Reading the interface of a nanobody against a Kitasatospora carrier domain

The starting design is a 124-residue nanobody modelled against a mostly helical surface of a carrier domain-containing protein from Kitasatospora phosalacinea. Residues are numbered sequentially along each chain, with no antibody numbering scheme.

Target sequence: MPTTTPHEARTRLLAWVEANANAPADSTSPLVGTHAVLDSLALISLTLLIEELRGRAIDPEDYADLDRFSSVDNILRHYFTTDEQSDGAPGARA

Starting nanobody sequence: QVQLQESGGGLVQAGGSLKLSCTASGLNDDIKLLGWFRQIARKKREFVASILLRSGGINYLDSVKGRFIISRDDAKNTLYLQMNSLKPEDTAVYYCAAIAASFSGGTFITKPYWGQGTQVTVSS

Folding the sequences together gives this model.
Amino acid sequence: MPTTTPHEARTRLLAWVEANANAPADSTSPLVGTHAVLDSLALISLTLLIEELRGRAIDPEDYADLDRFSSVDNILRHYFTTDEQSDGAPGARA
Amino acid sequence: QVQLQESGGGLVQAGGSLKLSCTASGLNDDIKLLGWFRQIARKKREFVASILLRSGGINYLDSVKGRFIISRDDAKNTLYLQMNSLKPEDTAVYYCAAIAASFSGGTFITKPYWGQGTQVTVSS
């Protein structure tokens, strides 16, 4: 799996959400909870996209904190950072 | 030709248990997730539980955590859902699912495959 840059991840995540949302959506739109713009099939499919873009699995413990998935912006912050000045520590535990 | 067949549904009293089975055939390398969804009449199918095939990661709908247990037997290509402490709210048709996912031409494509469903009815 190729490593995806934060910019490419943003583009692909937004395109997915816009194409699969049940209402007009942007990077701040709620993805989980009562007002989510994705149904549960779409939300689970989005987690597959996140794994493909990362080239590795989402840590199962992350699902206990749904805030990580609350918007495209939050997904990007937790999984696709621009930490070029760090050693590139993994974005999530394996 | 992905094929999924559920069994094990039925009528059970609240507080009781059922174990659903799903036999799978024709799975290919694009299948990334096996799982269970359920459908209450006139509503969209809702996620219940899944196993990610890449990592083995397991996920549950919050309302079933601690009561339902998903598992698989790779040698038999069979997915299970052990449902304990059942509530009337769990009444639904339960579907086995396999979700294919891949990039095609730069676009991420997903395709769910479904079984025929098995009815679970929980009486009070």

CDR3 lies across the target's helices. Its F103 rests against target R12, L49, E52 and L53, its F108 against W16, L48, L49 and E52, and its T110 against W16 and S45. Binder K32, L33, I99 and A101 gather around target L48, and K32 also forms a salt bridge with target E52. CDR2 reaches target E51, R56 and Y63, while framework residues F37 and F47 meet target S40, L41 and I44.

All structures here are computed, and the effect of each replacement is inferred from how a predictive model rates the interface, with nothing measured. Each trial is made on the best design so far, called the reference, and is compared with it.

Trial 1 makes the CDR3 replacement F103→L, and predicted affinity falls. The phenylalanine spans target R12, L49, E52 and L53, whereas the leucine only grazes R12. Binder I99 picks up target L41, but binder K32 loses its salt bridge to target E52. In this setting, the smaller side chain appears unable to cover the patch that the ring occupies.

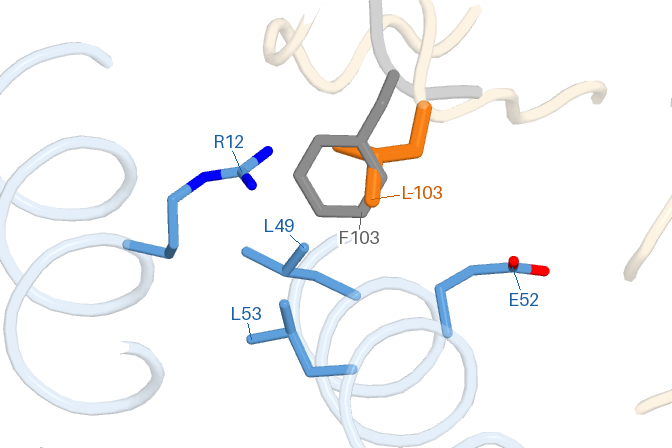
Binder F103→L beside target R12, L49, E52 and L53, with the old side chain in gray, the new one in orange and target residues in blue. Throughout, dashed lines are the polar contacts of just the one model drawn; the discussion ignores those that don't recur across predictions.

Trial 2, T110→G in CDR3, gives a large predicted loss. The threonine sits against target W16 and S45, and with glycine the model cannot place the nanobody reliably. Removing the side chain probably gives up that fit and loosens the loop as well.

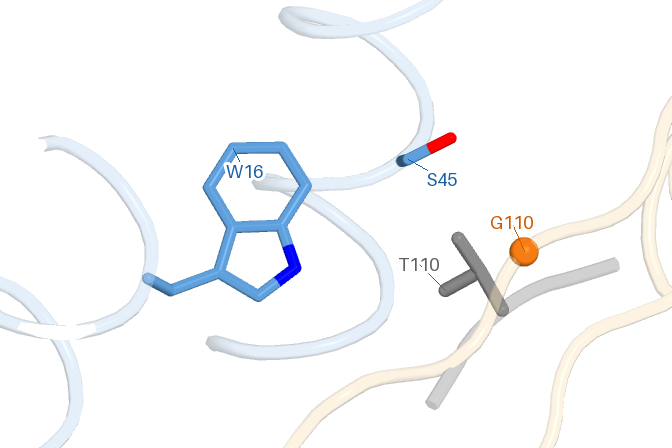
Binder T110→G with target W16 and S45.

Trial 3 combines L52→E in CDR2 with T110→P and ranks far lower. In the reference, binder L52 only brushes target L48, E51 and Y63, and T110 meets W16 and S45. The variant has no dependable binding geometry. A new carboxylate near target E51 could be repelled, and proline could distort CDR3, but the two effects cannot be separated.

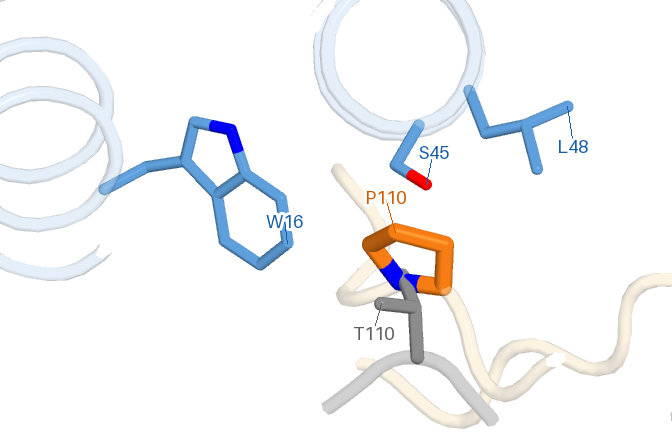
Binder T110→P near target W16, S45 and L48, with the variant laid onto the reference's pose.

With F108→R in CDR3, trial 4 is expected to be a much weaker binder. The ring's contacts with target W16, L48, L49 and E52 give way to an uncertain pose. A long, positively charged side chain may be a poor match for a largely nonpolar patch with the target's own R12 nearby.

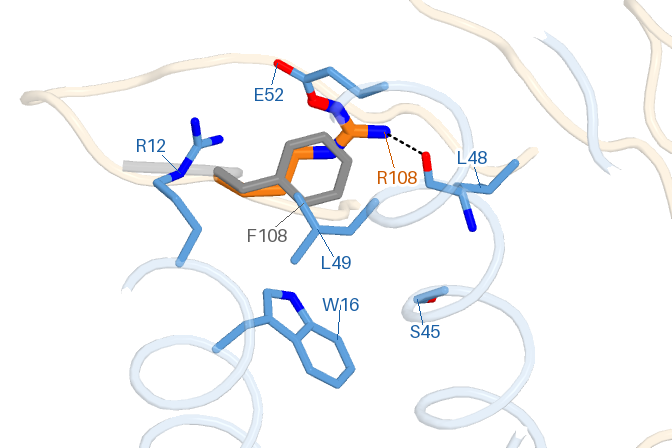
Binder F108→R among target R12, W16, S45, L48, L49 and E52.

In trial 5, the CDR3 pair F103→G/P112→V lowers predicted affinity sharply. It removes the ring that lies against target R12, L49, E52 and L53, along with a proline at the edge of target L41, and the complex is no longer well defined. Both replacements should make the backbone more flexible, and either could be responsible.

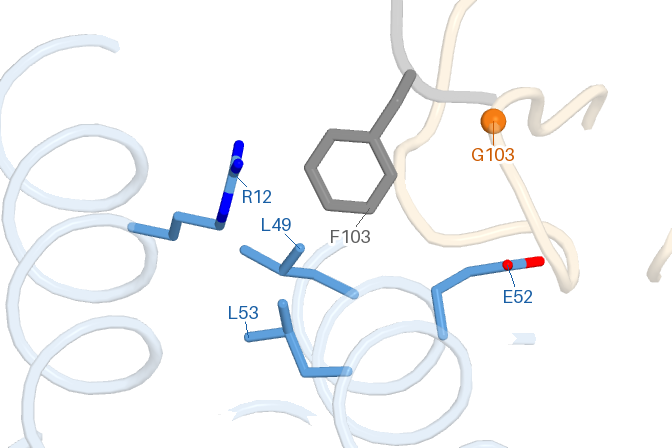
Binder F103→G near target R12, L49, E52 and L53, with the variant laid onto the reference's pose.

Trial 6 tries F108→H and ranks lower. Histidine keeps a flat ring but is smaller and more polar than the phenylalanine that meets target W16, L48, L49 and E52. No trustworthy pose emerges, which suggests that ring shape alone does not preserve this fit.

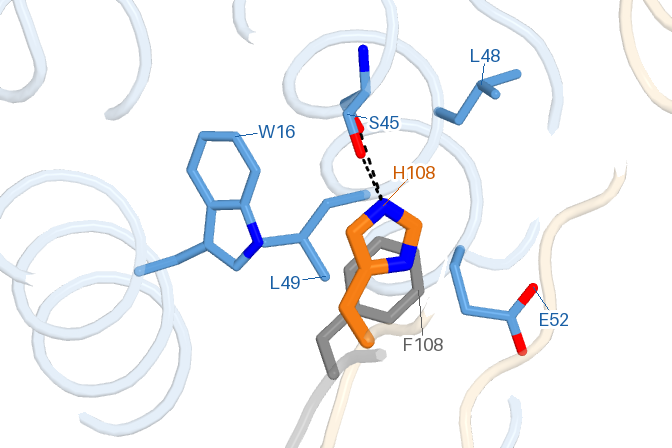
Binder F108→H among target W16, S45, L48, L49 and E52.

Trial 7 makes two CDR3 replacements, G106→L/F108→S, for a predicted loss. In the reference, the backbone of G106 hydrogen-bonds to target R12 and F108 covers the patch around target L49. The variant's placement is unresolved. Leucine may restrict a backbone shape that glycine allows, and serine offers little surface in place of the ring, but neither is tested alone.

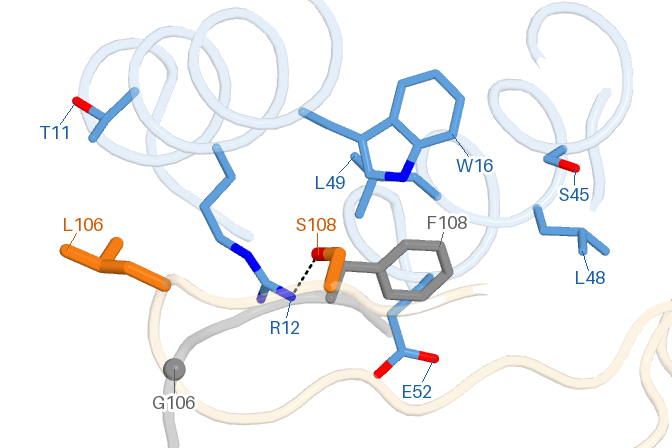
Binder G106→L/F108→S near target T11, R12, W16, S45, L48, L49 and E52.

In trial 8, F108→T, predicted affinity falls steeply. The model again finds no settled arrangement. A short, neutral side chain presumably gives up much of the ring's contact with target W16, L48, L49 and E52 without supplying a strong interaction in return.

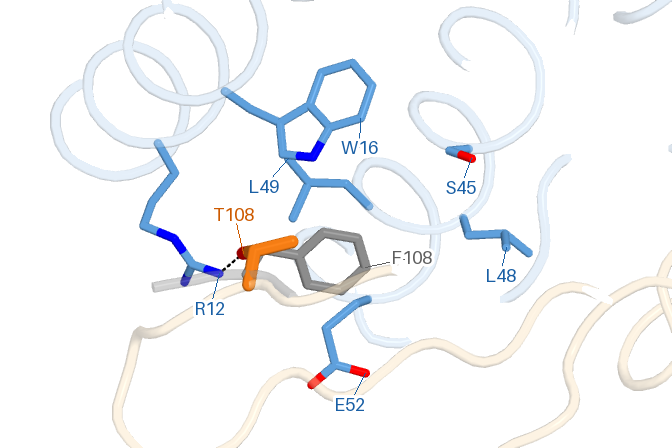
Binder F108→T among target R12, W16, S45, L48, L49 and E52.

Trial 9 tries F108→D and gives a large predicted gain. Of the ring's partners, the aspartate keeps only target L49, but it forms a salt bridge with target R12. Binder F103 trades R12 for target L48, and binder I99 gains target L41. Meanwhile binder A101 leaves L48, and the salt bridge from binder K32 to target E52 is lost.

The charge pair with R12 is the likeliest explanation, since arginine, histidine, serine and threonine all lack the negative charge to make it. A site that looks hydrophobic can thus favor a charged residue when an opposite charge is within reach. F108→D is carried forward into the new reference.

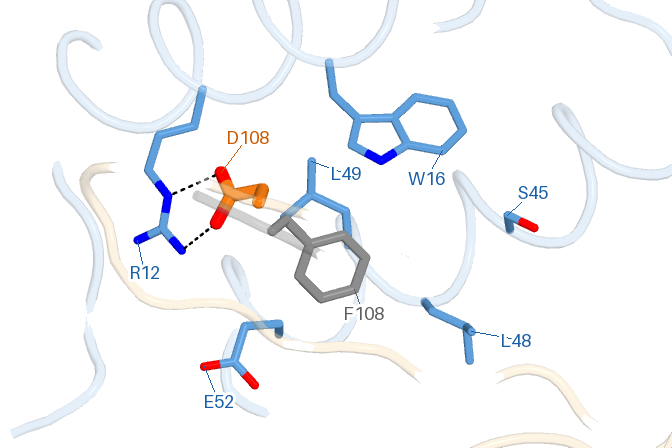
Binder F108→D among target R12, W16, S45, L48, L49 and E52.

Trial 10 repeats F103→L on this background, and predicted affinity rises. The phenylalanine here touches target L48, L49 and E52, while the leucine settles against E52 and L53. Binder K32 regains its salt bridge to target E52 and also lies against that side chain. Binder L52 gains target Y63, and binder I99 lets go of target L41.

The same replacement ranks lower in trial 1, and the backgrounds differ only at binder position 108. Plausibly, with D108 holding target R12, the loop sits so that leucine can reach target L53. A replacement can therefore be worth retesting after a neighbor changes. L103 joins the reference.

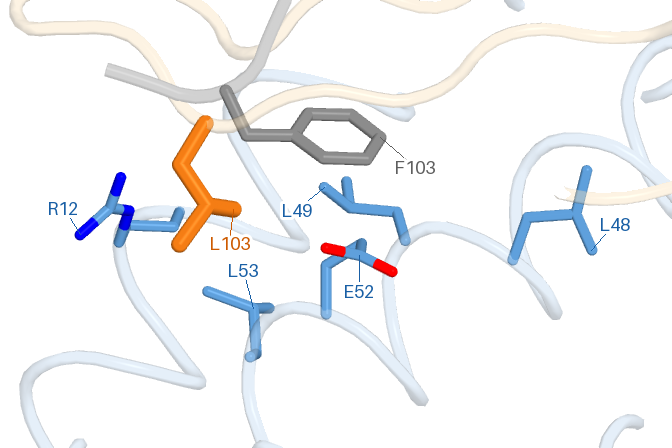
Binder F103→L beside target R12, L48, L49, E52 and L53.

Trial 11, D30→G/T107→I, is expected to be a stronger binder. Position 30 in CDR1 has no persistent contact with the target before or after. In CDR3, T107 touches only target W16, whereas isoleucine extends over A15, W16 and A19, a nonpolar helix face suited to a branched hydrocarbon. Binder R54 also gains contact with target E51 and a hydrogen bond to the backbone of target G55. The contacts point toward I107, but an indirect contribution from G30 cannot be excluded. Both are carried forward.

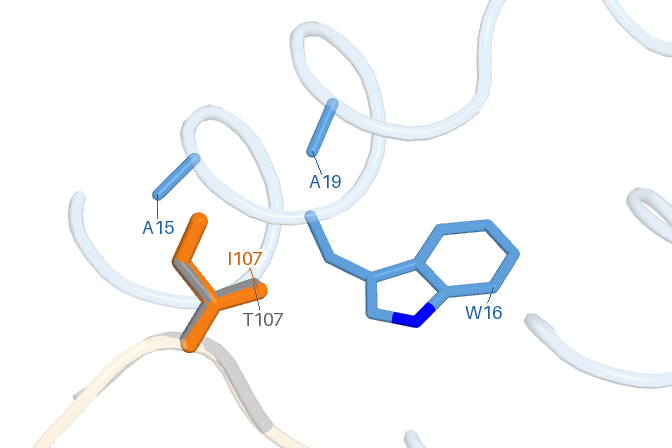
Binder T107→I against target A15, W16 and A19.

Trial 12 pairs S55→G in CDR2 with D108→Q and ranks far lower. Binder S55 makes only glancing contact with target A57 and P60, while D108 bridges to target R12 and touches L49. The variant cannot be positioned with confidence. Glutamine is longer and uncharged, so the result fits a need for the salt bridge, though the glycine may also contribute.

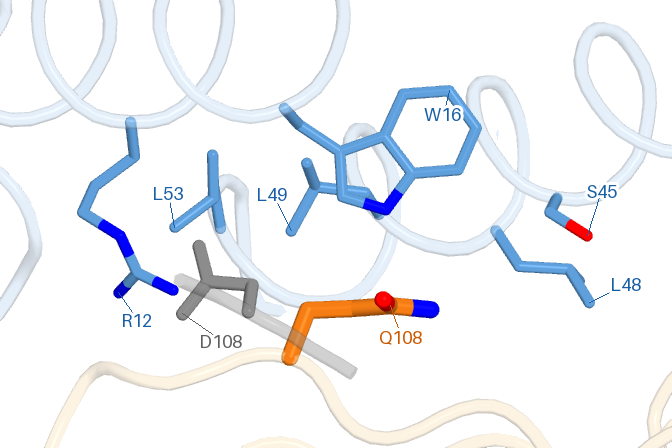
Binder D108→Q among target R12, W16, S45, L48, L49 and L53.

Trial 13 makes I107→E, and predicted affinity drops. Isoleucine covers target A15, W16 and A19, but glutamate keeps no lasting contact. Binder R54 also loses its hydrogen bond to target G55, and binder T110 its contact with target L49. This helix face seems to reward nonpolar surface and offer a carboxylate no partner.

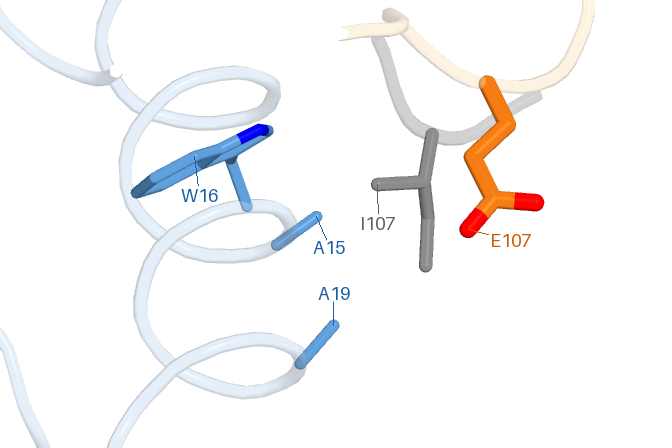
Binder I107→E near target A15, W16 and A19.

Trial 14, I109→G in CDR3, yields a predicted loss. The isoleucine only skims target L49, and the glycine only skims W16, so the larger changes lie with its neighbors. Binder S104 loses its backbone hydrogen bond to target R12, D108 loses its salt bridge to R12, and I107 comes off target W16. I109 probably supports the loop shape that presents these residues.

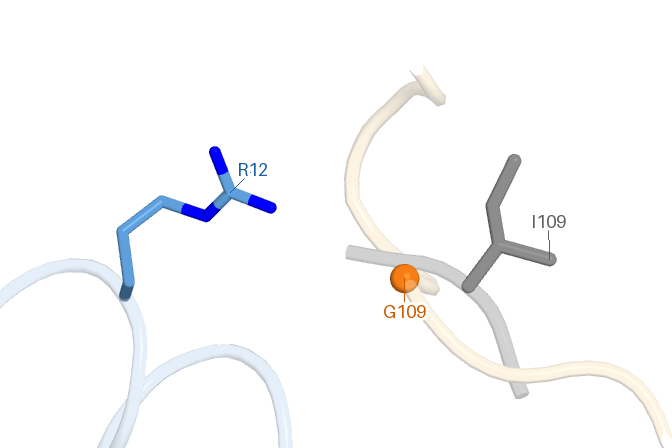
Binder I109→G with target R12.

With I99→M in CDR3, trial 15 is expected to be a far weaker binder. Isoleucine rests against target L48, and methionine leaves the pose uncertain. Both are hydrophobic, and that contact alone does not explain so large an effect. The compact, branched shape may matter at the base of the loop.

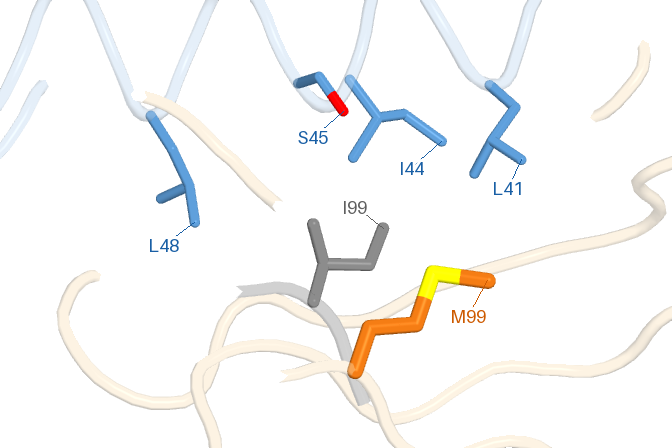
Binder I99→M near target L41, I44, S45 and L48.

Trial 16 tests P112→V alone, and it ranks far lower. The proline lies against target L41 in this reference, and with valine no reliable complex is predicted. Valine is nonpolar and similar in size, so the backbone constraint of proline may be what counts. This agrees with trial 5, which includes the same replacement.

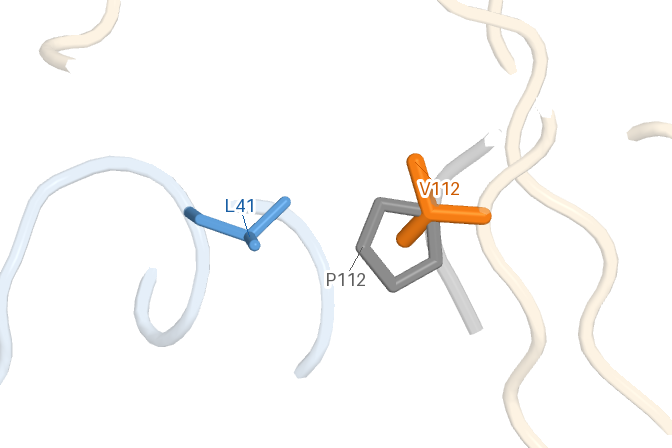
Binder P112→V beside target L41.

The best design overall comes from trial 11 and carries D30→G/F103→L/T107→I/F108→D. It ranks far higher than the starting design, and its interface is predicted with confidence.

Final nanobody sequence: QVQLQESGGGLVQAGGSLKLSCTASGLNDGIKLLGWFRQIARKKREFVASILLRSGGINYLDSVKGRFIISRDDAKNTLYLQMNSLKPEDTAVYYCAAIAASLSGGIDITKPYWGQGTQVTVSS

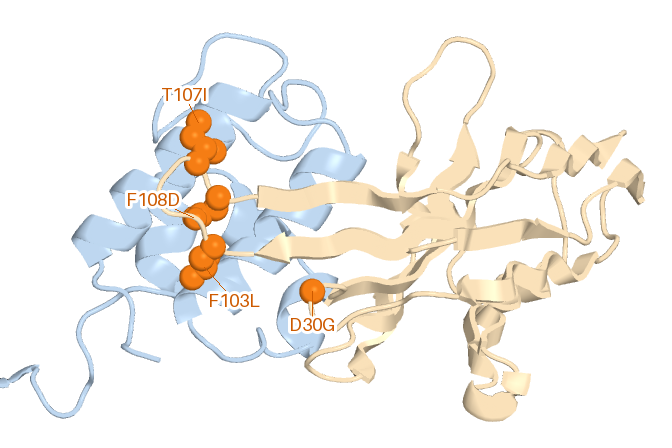
The whole final complex, with the target in pale blue, the binder in pale orange and the side chains that differ from the start as orange spheres.

Against this target, the predictions favor a CDR3 that pairs charge with close nonpolar contact. Binder position 108 does best as an aspartate facing target R12, which also hydrogen-bonds to the backbone of binder S104. Position 107 favors a hydrophobic side chain such as isoleucine over target A15, W16 and A19. Position 103 favors leucine against target E52 and L53 when D108 is present, and phenylalanine when F108 is. The predictions also favor keeping binder I99 against target L48, T110 against W16, S45 and L49, P112 against L41, and I109 as a likely support for the loop.

Around this core, binder K32 and R54 form salt bridges with target E52, binder K44 pairs with target D39, binder F37, F47 and W114 cover target L41 and I44, and binder L52 and N59 meet target Y63. These contacts are modelled but not tested individually. The predictions disfavor positive or neutral polar residues at binder position 108, glutamate at 107, glycine at 109 or 110, and even the seemingly mild replacements I99→M and P112→V.